Designing a minibinder one candidate at a time

The target was a bacterial protein annotated as "RNA signal recognition particle 4.5S RNA".

Target sequence: MEITMPYYSGFLCAVPTKNKDAYIASARKAWPIFEEYGCIGTVETWGVDVPDGKLTSFPLATKKTEDETVVFSWMVWPDKTTCDDAWGRMMEDPRMAEMMDMPFDGKRMMWGGFEPIFTAGSAS

Starting binder: KKKLKKMLKKLEKNIYFSPFLYYFEREFIRKKGGGGMSKEEARKRFKRVLKLYFPNASDEEIEELIDLL

Here is the predicted structure of the unmutated complex.
């Protein structure tokens, strides 16, 4: 019997506001590849009501300009091992090489892996 | 020179490359202690990856790019 805990990849970046449709297209293109490598879900969210903050904030963390929108995203994996293995193997997948031209500056993207420490409710 | 700078900037802007490199290095480091991939094998694997990303680059250009990374 296998016991698995969900594992999350989290992403935060600033996307030129004019490139929203290109960003969505990029995400649609990427999803089947991540799904093939074992990812069980993804959510891309577009910043709508995001405070500027003073000490810290999503805009400050991403170094967002006025012409950009914060994107807060995550992927759900069945476990950490699947996530780690997928990232390591996907680097060699030719389909990932075809996604070199991104509609935003990936250099400012921050990301990481996260274990759930509390979950409640359900999402559709 | 100019071509190498352009190649490097393209990789640095690719949102997937940073996680790829992170996990690749962890595999290399994790296995180094007793049964991991040799430096030579890691470089060969990485060279194969970069050739996928830059299919028109020469072997020498790929080797120089690896040295910059």
């Amino acid at each position: 019997m296998e016991i698995t805990m969900p594992y999350y990849s989290g992403f935060l970046c600033a996307v030129p506001t004019k490139n929203k449709d290109a960003y969505i297209a990029s995400a649609r293109k990427a999803w089947p590849i991540f799904e093939e490598y074992g990812c069980i879900g993804t959510v891309e969210t577009w910043g709508v009501d995001v405070p500027d903050g003073k000490l810290t904030s999503f805009p400050l963390a991403t170094k967002k300009t006025e012409d950009e929108t914060v994107v807060f995203s995550w992927m759900v994996w069945p476990d950490k091992t699947t996530c780690d293995d997928a990232w390591g193997r996907m680097m060699e997948d030719p389909r990932m090489a075809e996604m070199m031209d991104m509609p935003f500056d990936g250099k400012r993207m921050m990301w990481g892996g996260f274990e759930p420490i509390f979950t409640a409710g359900s999402a559709s | 020179k100019k071509k190498l700078k352009k190649m490097l900037k393209k990789l640095e802007k690719n949102i997937y490359f940073s996680p790829f490199l992170y996990y690749f290095e962890r595999e290399f480091i994790r296995k180094k202690g007793g049964g991991g991939m040799s430096k030579e094998e890691a470089r060969k694997r990485f060279k194969r990856v970069l050739k996928l990303y830059f299919p028109n680059a020469s072997d020498e250009e790929i080797e120089e790019l690896i040295d910059l990374l």

All structures and changes in binding were predicted computationally, and none was confirmed by measurement.

The K13Y candidate was predicted to bind about as well as the starting design. In the binder's first helix, K13 had formed a backbone hydrogen bond with target G106, whereas tyrosine rested against target D105. The exchange seemed even, and the start remained the running best.

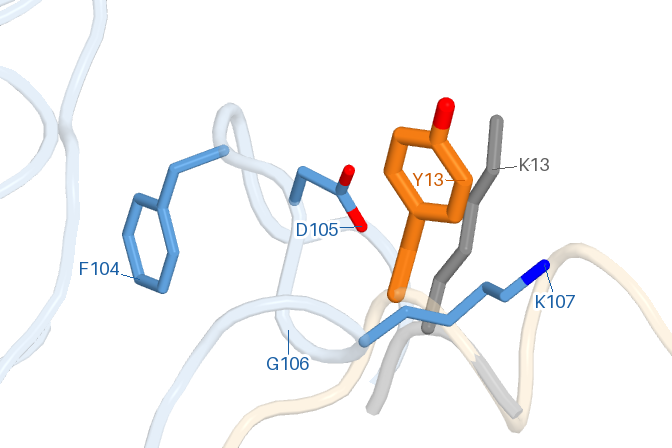
K13Y near target D105 and G106, with the old side chain gray, the new one orange and target residues blue. These views use one predicted model apiece and draw its polar contacts as dashes; the text counts only contacts that most of the models share.

For K10R/N14S/G34E, predicted binding persisted essentially unchanged. Arginine preserved the salt bridge to target D101, positions 10 and 14 still touched target M100, and loop position 34 made no lasting contact either way. The mutations were not kept.

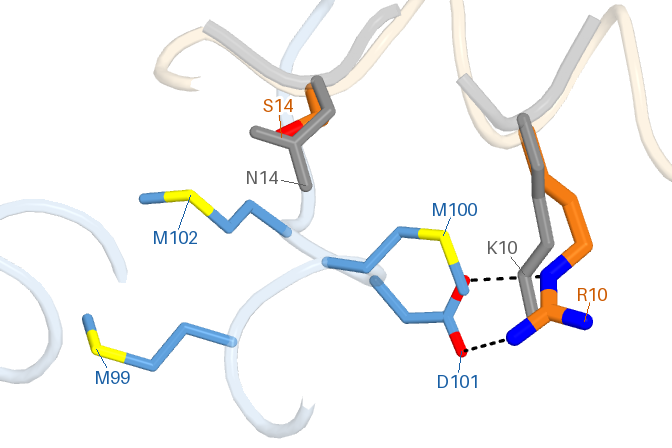
K10R and N14S beside target M100 and D101.

With I15G installed, the design was predicted to be a superior binder and became the running best. Isoleucine, at the start of the second helix, had packed against target M102, F104 and M109, which glycine only grazed. The contacts did not explain the gain, though removing bulk may have eased a tight fit.

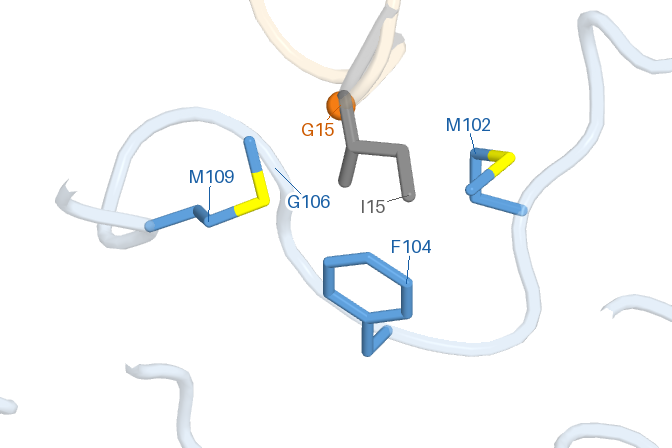
I15G among target M102, F104, G106 and M109.

Under F24Y, the modelled interaction was largely unaffected, so the mutation was dropped. This second-helix ring extended its contacts from target M91 to G88 and E92, hydrogen bonding to the latter. However, binder R48 lost its salt bridge to that same glutamate, perhaps cancelling the benefit.

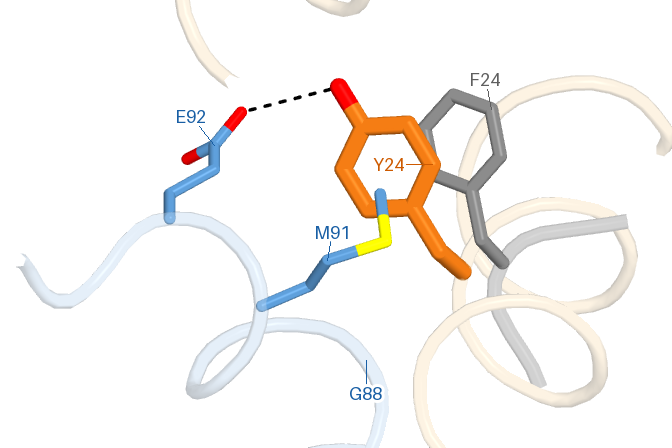
F24Y beside target G88, M91 and E92.

F20L/L21K/F24L was worth a look because it impaired predicted binding. Binder L20 no longer reached target M96, and K21 lost a faint contact with target M91, although L24 still touched it. Smaller or charged side chains may have covered this greasy surface poorly, but no single culprit was isolated. None was retained.

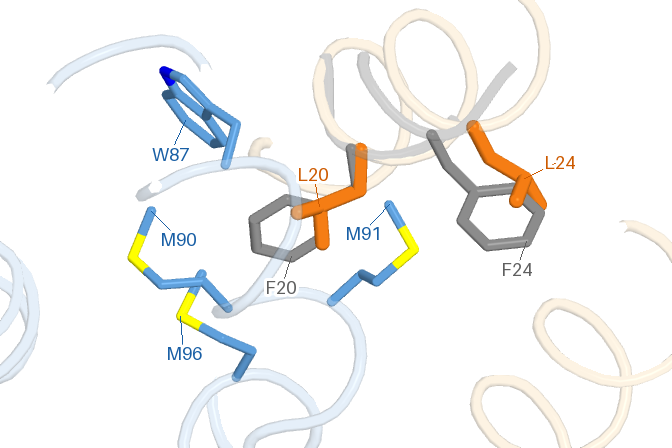
F20L and F24L against target W87, M90, M91 and M96.

When G15N/F20M/Y23I was modelled, the complex was destabilized, and the running best stood. Binder N15 added hydrogen bonds to the backbone of target F104 and G106, and M20 kept phenylalanine's partners, but I23 and the unchanged S18 lost interactions with target W111. New hydrogen bonds did not guarantee a net gain.

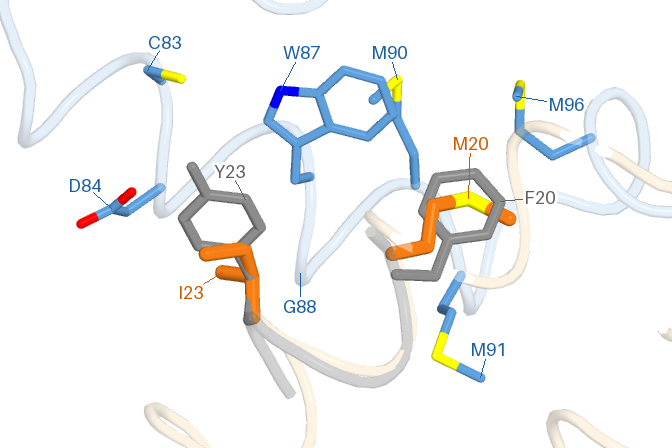
F20M and Y23I near target D84, W87 and M91.

The F54S candidate was a weaker predicted binder than the running best and was discarded. From a binder loop, phenylalanine had leaned on target M100. The small, polar serine made no stable contact, probably leaving that hydrophobic side chain less covered.

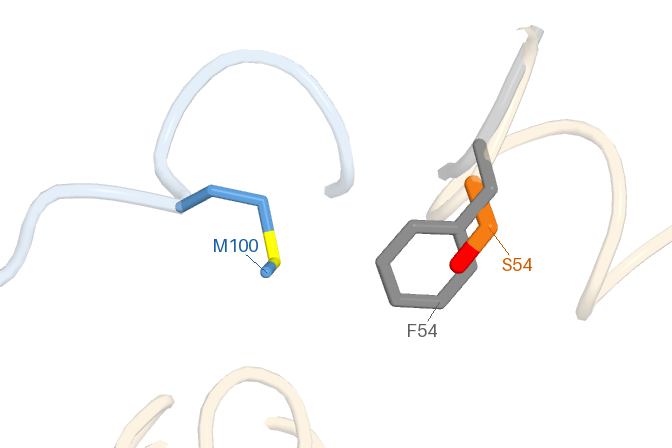
F54S beside target M100.

For K10M/Y16L/Y53I, predicted binding deteriorated sharply. Binder Y16 had nestled among target F34, W87, M96 and M102, while binder K10 and Y53 both touched target M100. The rejected candidate could not be placed reliably on the target, so lost aromatic packing was only a plausible explanation.

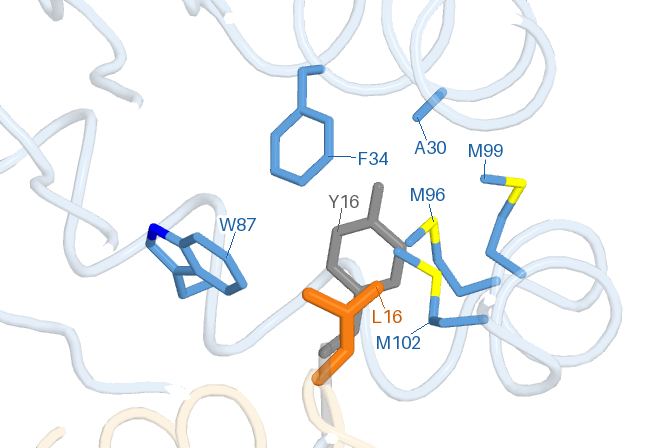
Y16L among target F34, W87, M96 and M102.

With P19W installed, the design was expected to be an inferior binder, so proline stayed. Tryptophan in the second helix reached target S9 and F11 but gave up M109, and binder S18 and Y23 lost interactions with target W111. The large ring may have crowded its neighbours.

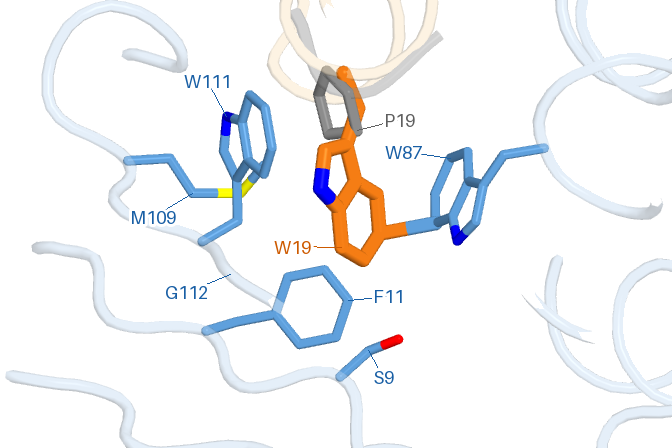
P19W near target S9, F11, W87 and W111.

Under F20Y, the computed interaction was disfavoured, and the mutation was set aside. Both rings contacted target W87, M90, M91 and M96, so the partners alone offered no explanation. Burying a hydroxyl in this nonpolar pocket may have been costly.

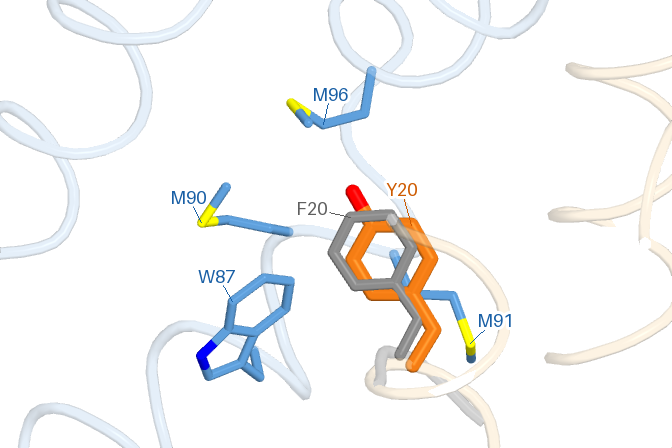
F20Y against target W87, M90, M91 and M96.

F20M on its own merited attention because it improved predicted binding, giving a new running best. Methionine kept the same pocket partners, while binder Y16 gained contact with target A30, and binder F17 and L21 with target M91. Its flexibility probably let the helix settle better. This suggested that the earlier G15N/F20M/Y23I setback arose from its companions or from the combination.

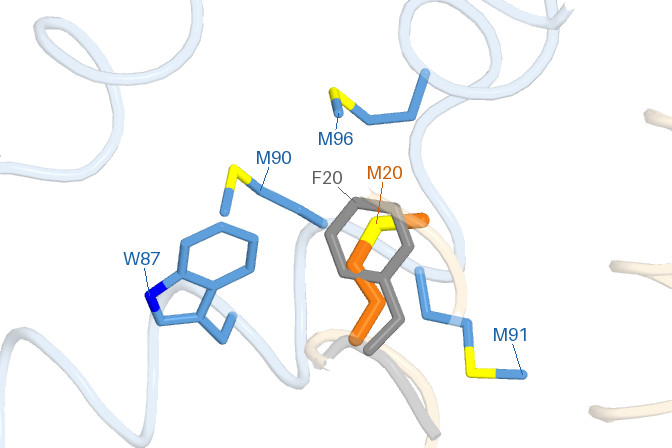
F20M against target W87, M90, M91 and M96.

When F17V was modelled, the complex was about as stable as before, and phenylalanine stayed. The shorter second-helix side chain only brushed target M91, but binder Y53 gained contact with that methionine, possibly compensating.

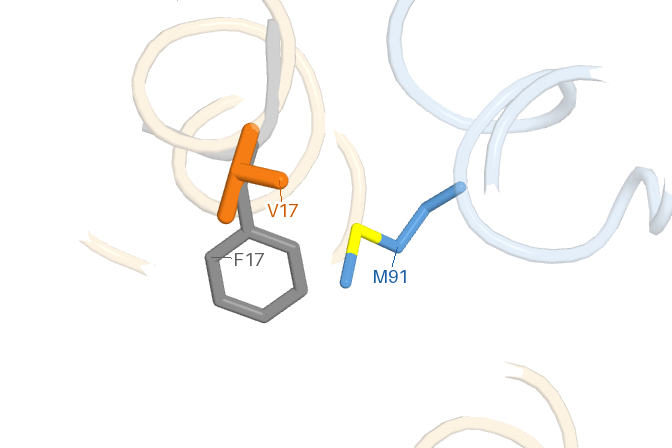
F17V beside target M91.

The L11A/N14S/S18R candidate was a stronger predicted binder than the running best and replaced it. In the second helix, S18 had scarcely reached target W111. Arginine lay against target K107 and W111 and hydrogen bonded to the backbone of G106, K107 and M109, as suits a long side chain rich in donors. Binder A11 grazed target M100, and S14 kept its contact there. S18R was the likeliest contributor, though it was never tested alone.

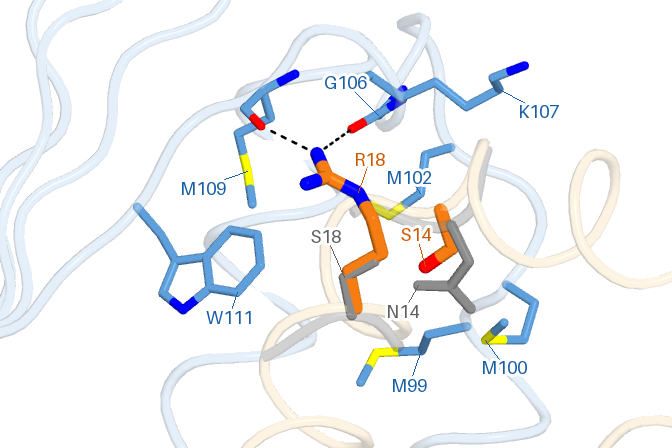
N14S and S18R near target M100, G106, K107, M109 and W111.

For K9R/F24Q/V49Y, predicted binding fell steeply, and nothing was carried forward. Binder position 9 was peripheral, but Q24 and the third-helix Y49 both lost contact with target E92, and binder R26 lost its salt bridge to target D84. Added polarity at 24 and bulk at 49 may together have disturbed packing around target M91.

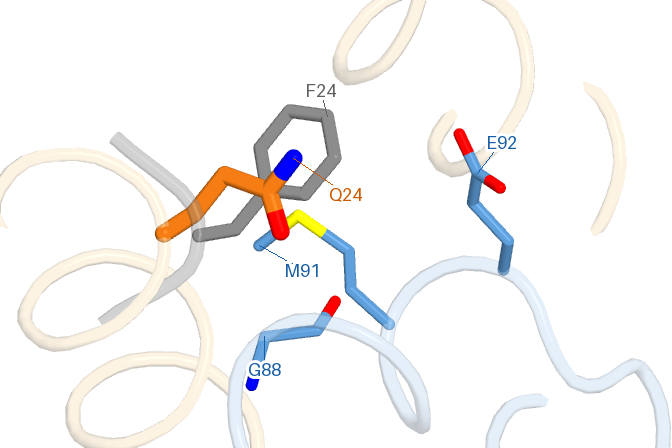
F24Q beside target G88, M91 and E92.

With P19V installed, the design was predicted to be a roughly equivalent binder, leaving the running best in place. Valine kept contact with target W87 and W111 but lost M109, while binder S14 gained a hydrogen bond to the backbone of target M100. A compact side chain apparently fitted where tryptophan had not.

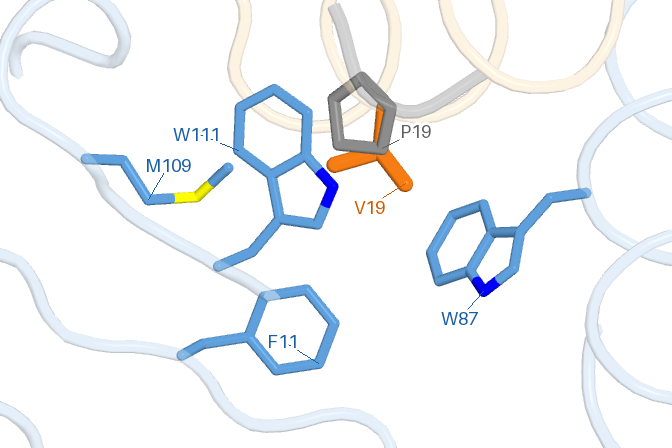
P19V near target W87, M109 and W111.

Under K9A/L21F/L52Q, the modelled interaction was strongly disfavoured, and the candidate was rejected. Binder position 9 still skimmed target K107, and 21 still met target M91. In the third helix, Q52 traded packing against target E92 for a hydrogen bond to its backbone and contact with P94. These modest changes did not explain so large a loss.

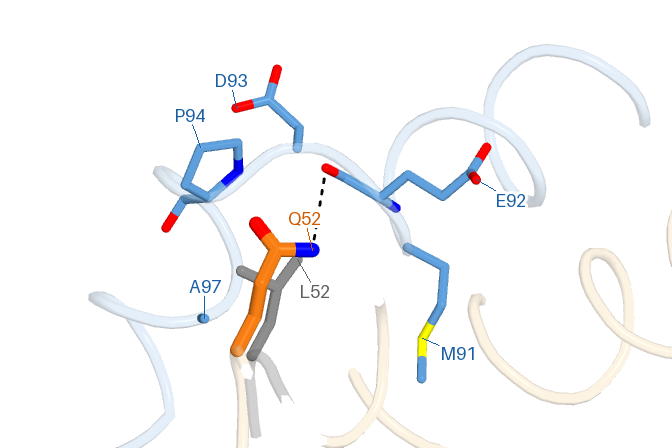
L52Q near target E92 and P94.

M20V was worth a look because it severely impaired predicted binding. Methionine had contacted target W87, M90, M91 and M96, whereas valine yielded no dependable bound structure. Short and branched near the backbone, it may have underfilled the pocket or weakened the helix. Methionine stayed.

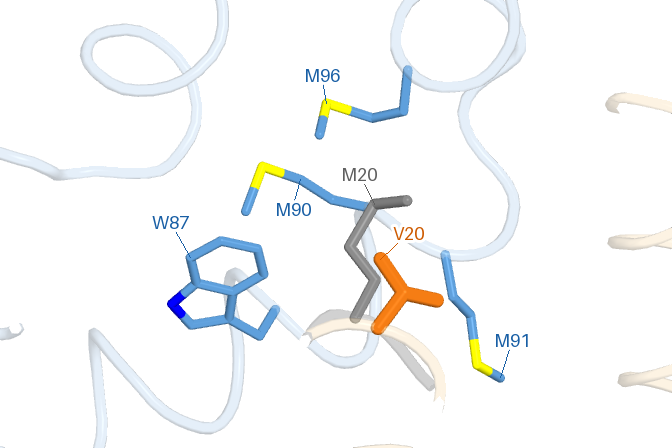
M20V with target W87, M90, M91 and M96.

When Y23S/F28H/R45A was modelled, the complex was destabilized, so these mutations were dropped. In the binder's second helix, S23 lost target D84 and H28 lost target R89. In the third, alanine erased the salt bridge to target E92. Any of these losses could have contributed.

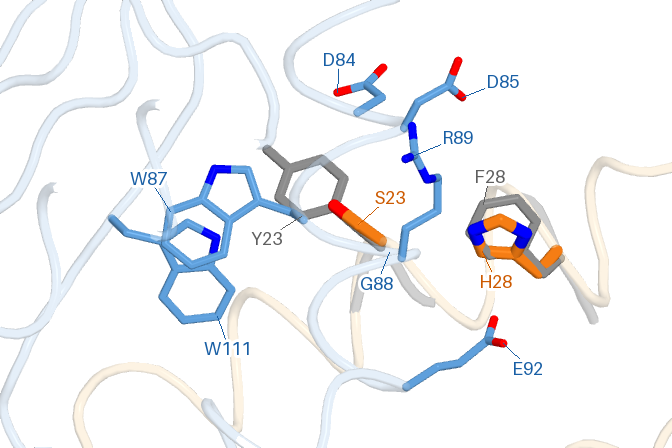
Y23S and F28H near target D84, W87, G88 and R89.

The K13R/P19V/V49A candidate was a stronger predicted binder than the running best and was adopted. Binder R13 retained the backbone hydrogen bond to target G106 and added a salt bridge to target D105. Binder V19 again touched target W87 and W111, while A49 largely withdrew from target M91 and E92. Since P19V alone had been neutral, the salt bridge or reduced bulk at 49 seemed the likelier cause.

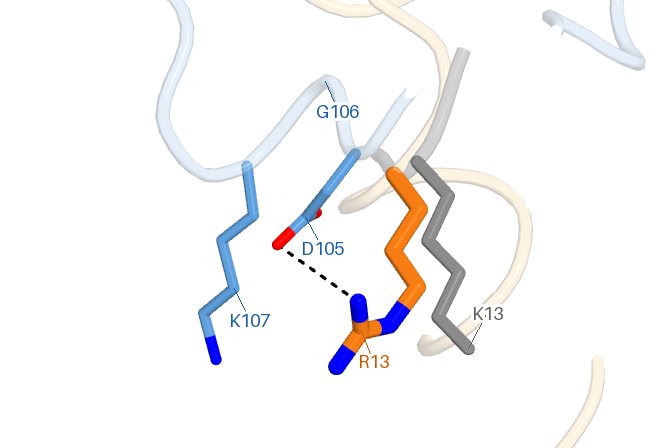
K13R beside target D105, G106 and K107.

That candidate was the best overall. It carried L11A/K13R/N14S/I15G/S18R/P19V/F20M/V49A and was predicted to bind far better than the start, with a confidently modelled interface.

Final binder: KKKLKKMLKKAERSGYFRVMLYYFEREFIRKKGGGGMSKEEARKRFKRALKLYFPNASDEEIEELIDLL

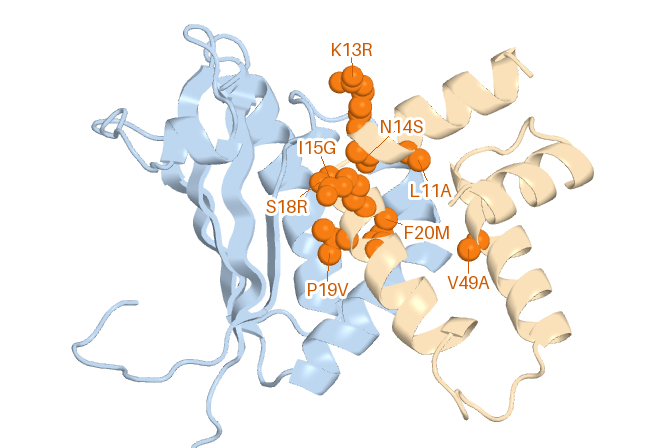
The final complex, with the target pale blue, the binder pale orange and side chains that differ from the start as orange spheres.

Overall, the predictions favoured a binder whose second helix covered the target's methionines and tryptophans with well-sized hydrophobic groups. At its centre were binder Y16, against target F34 and W87, and a flexible M20, among target W87, M90, M91 and M96. Around them, the favoured design had glycine at 15, compact proline or valine at 19, and aromatic rings at 23, 24, 53 and 54, although the first three rings were removed only alongside other mutations and F54 no longer packed against the target by the end.

At the edges, the predictions favoured designs with binder R13 reaching target D105, R18 bonding to the target backbone at G106 and M109, and R26 and R45 pairing with target D84 and E92. They argued against bulk at binder positions 15 and 19, tyrosine or valine at 20, serine at 54, and combinations that stripped aromatic rings from the binding face.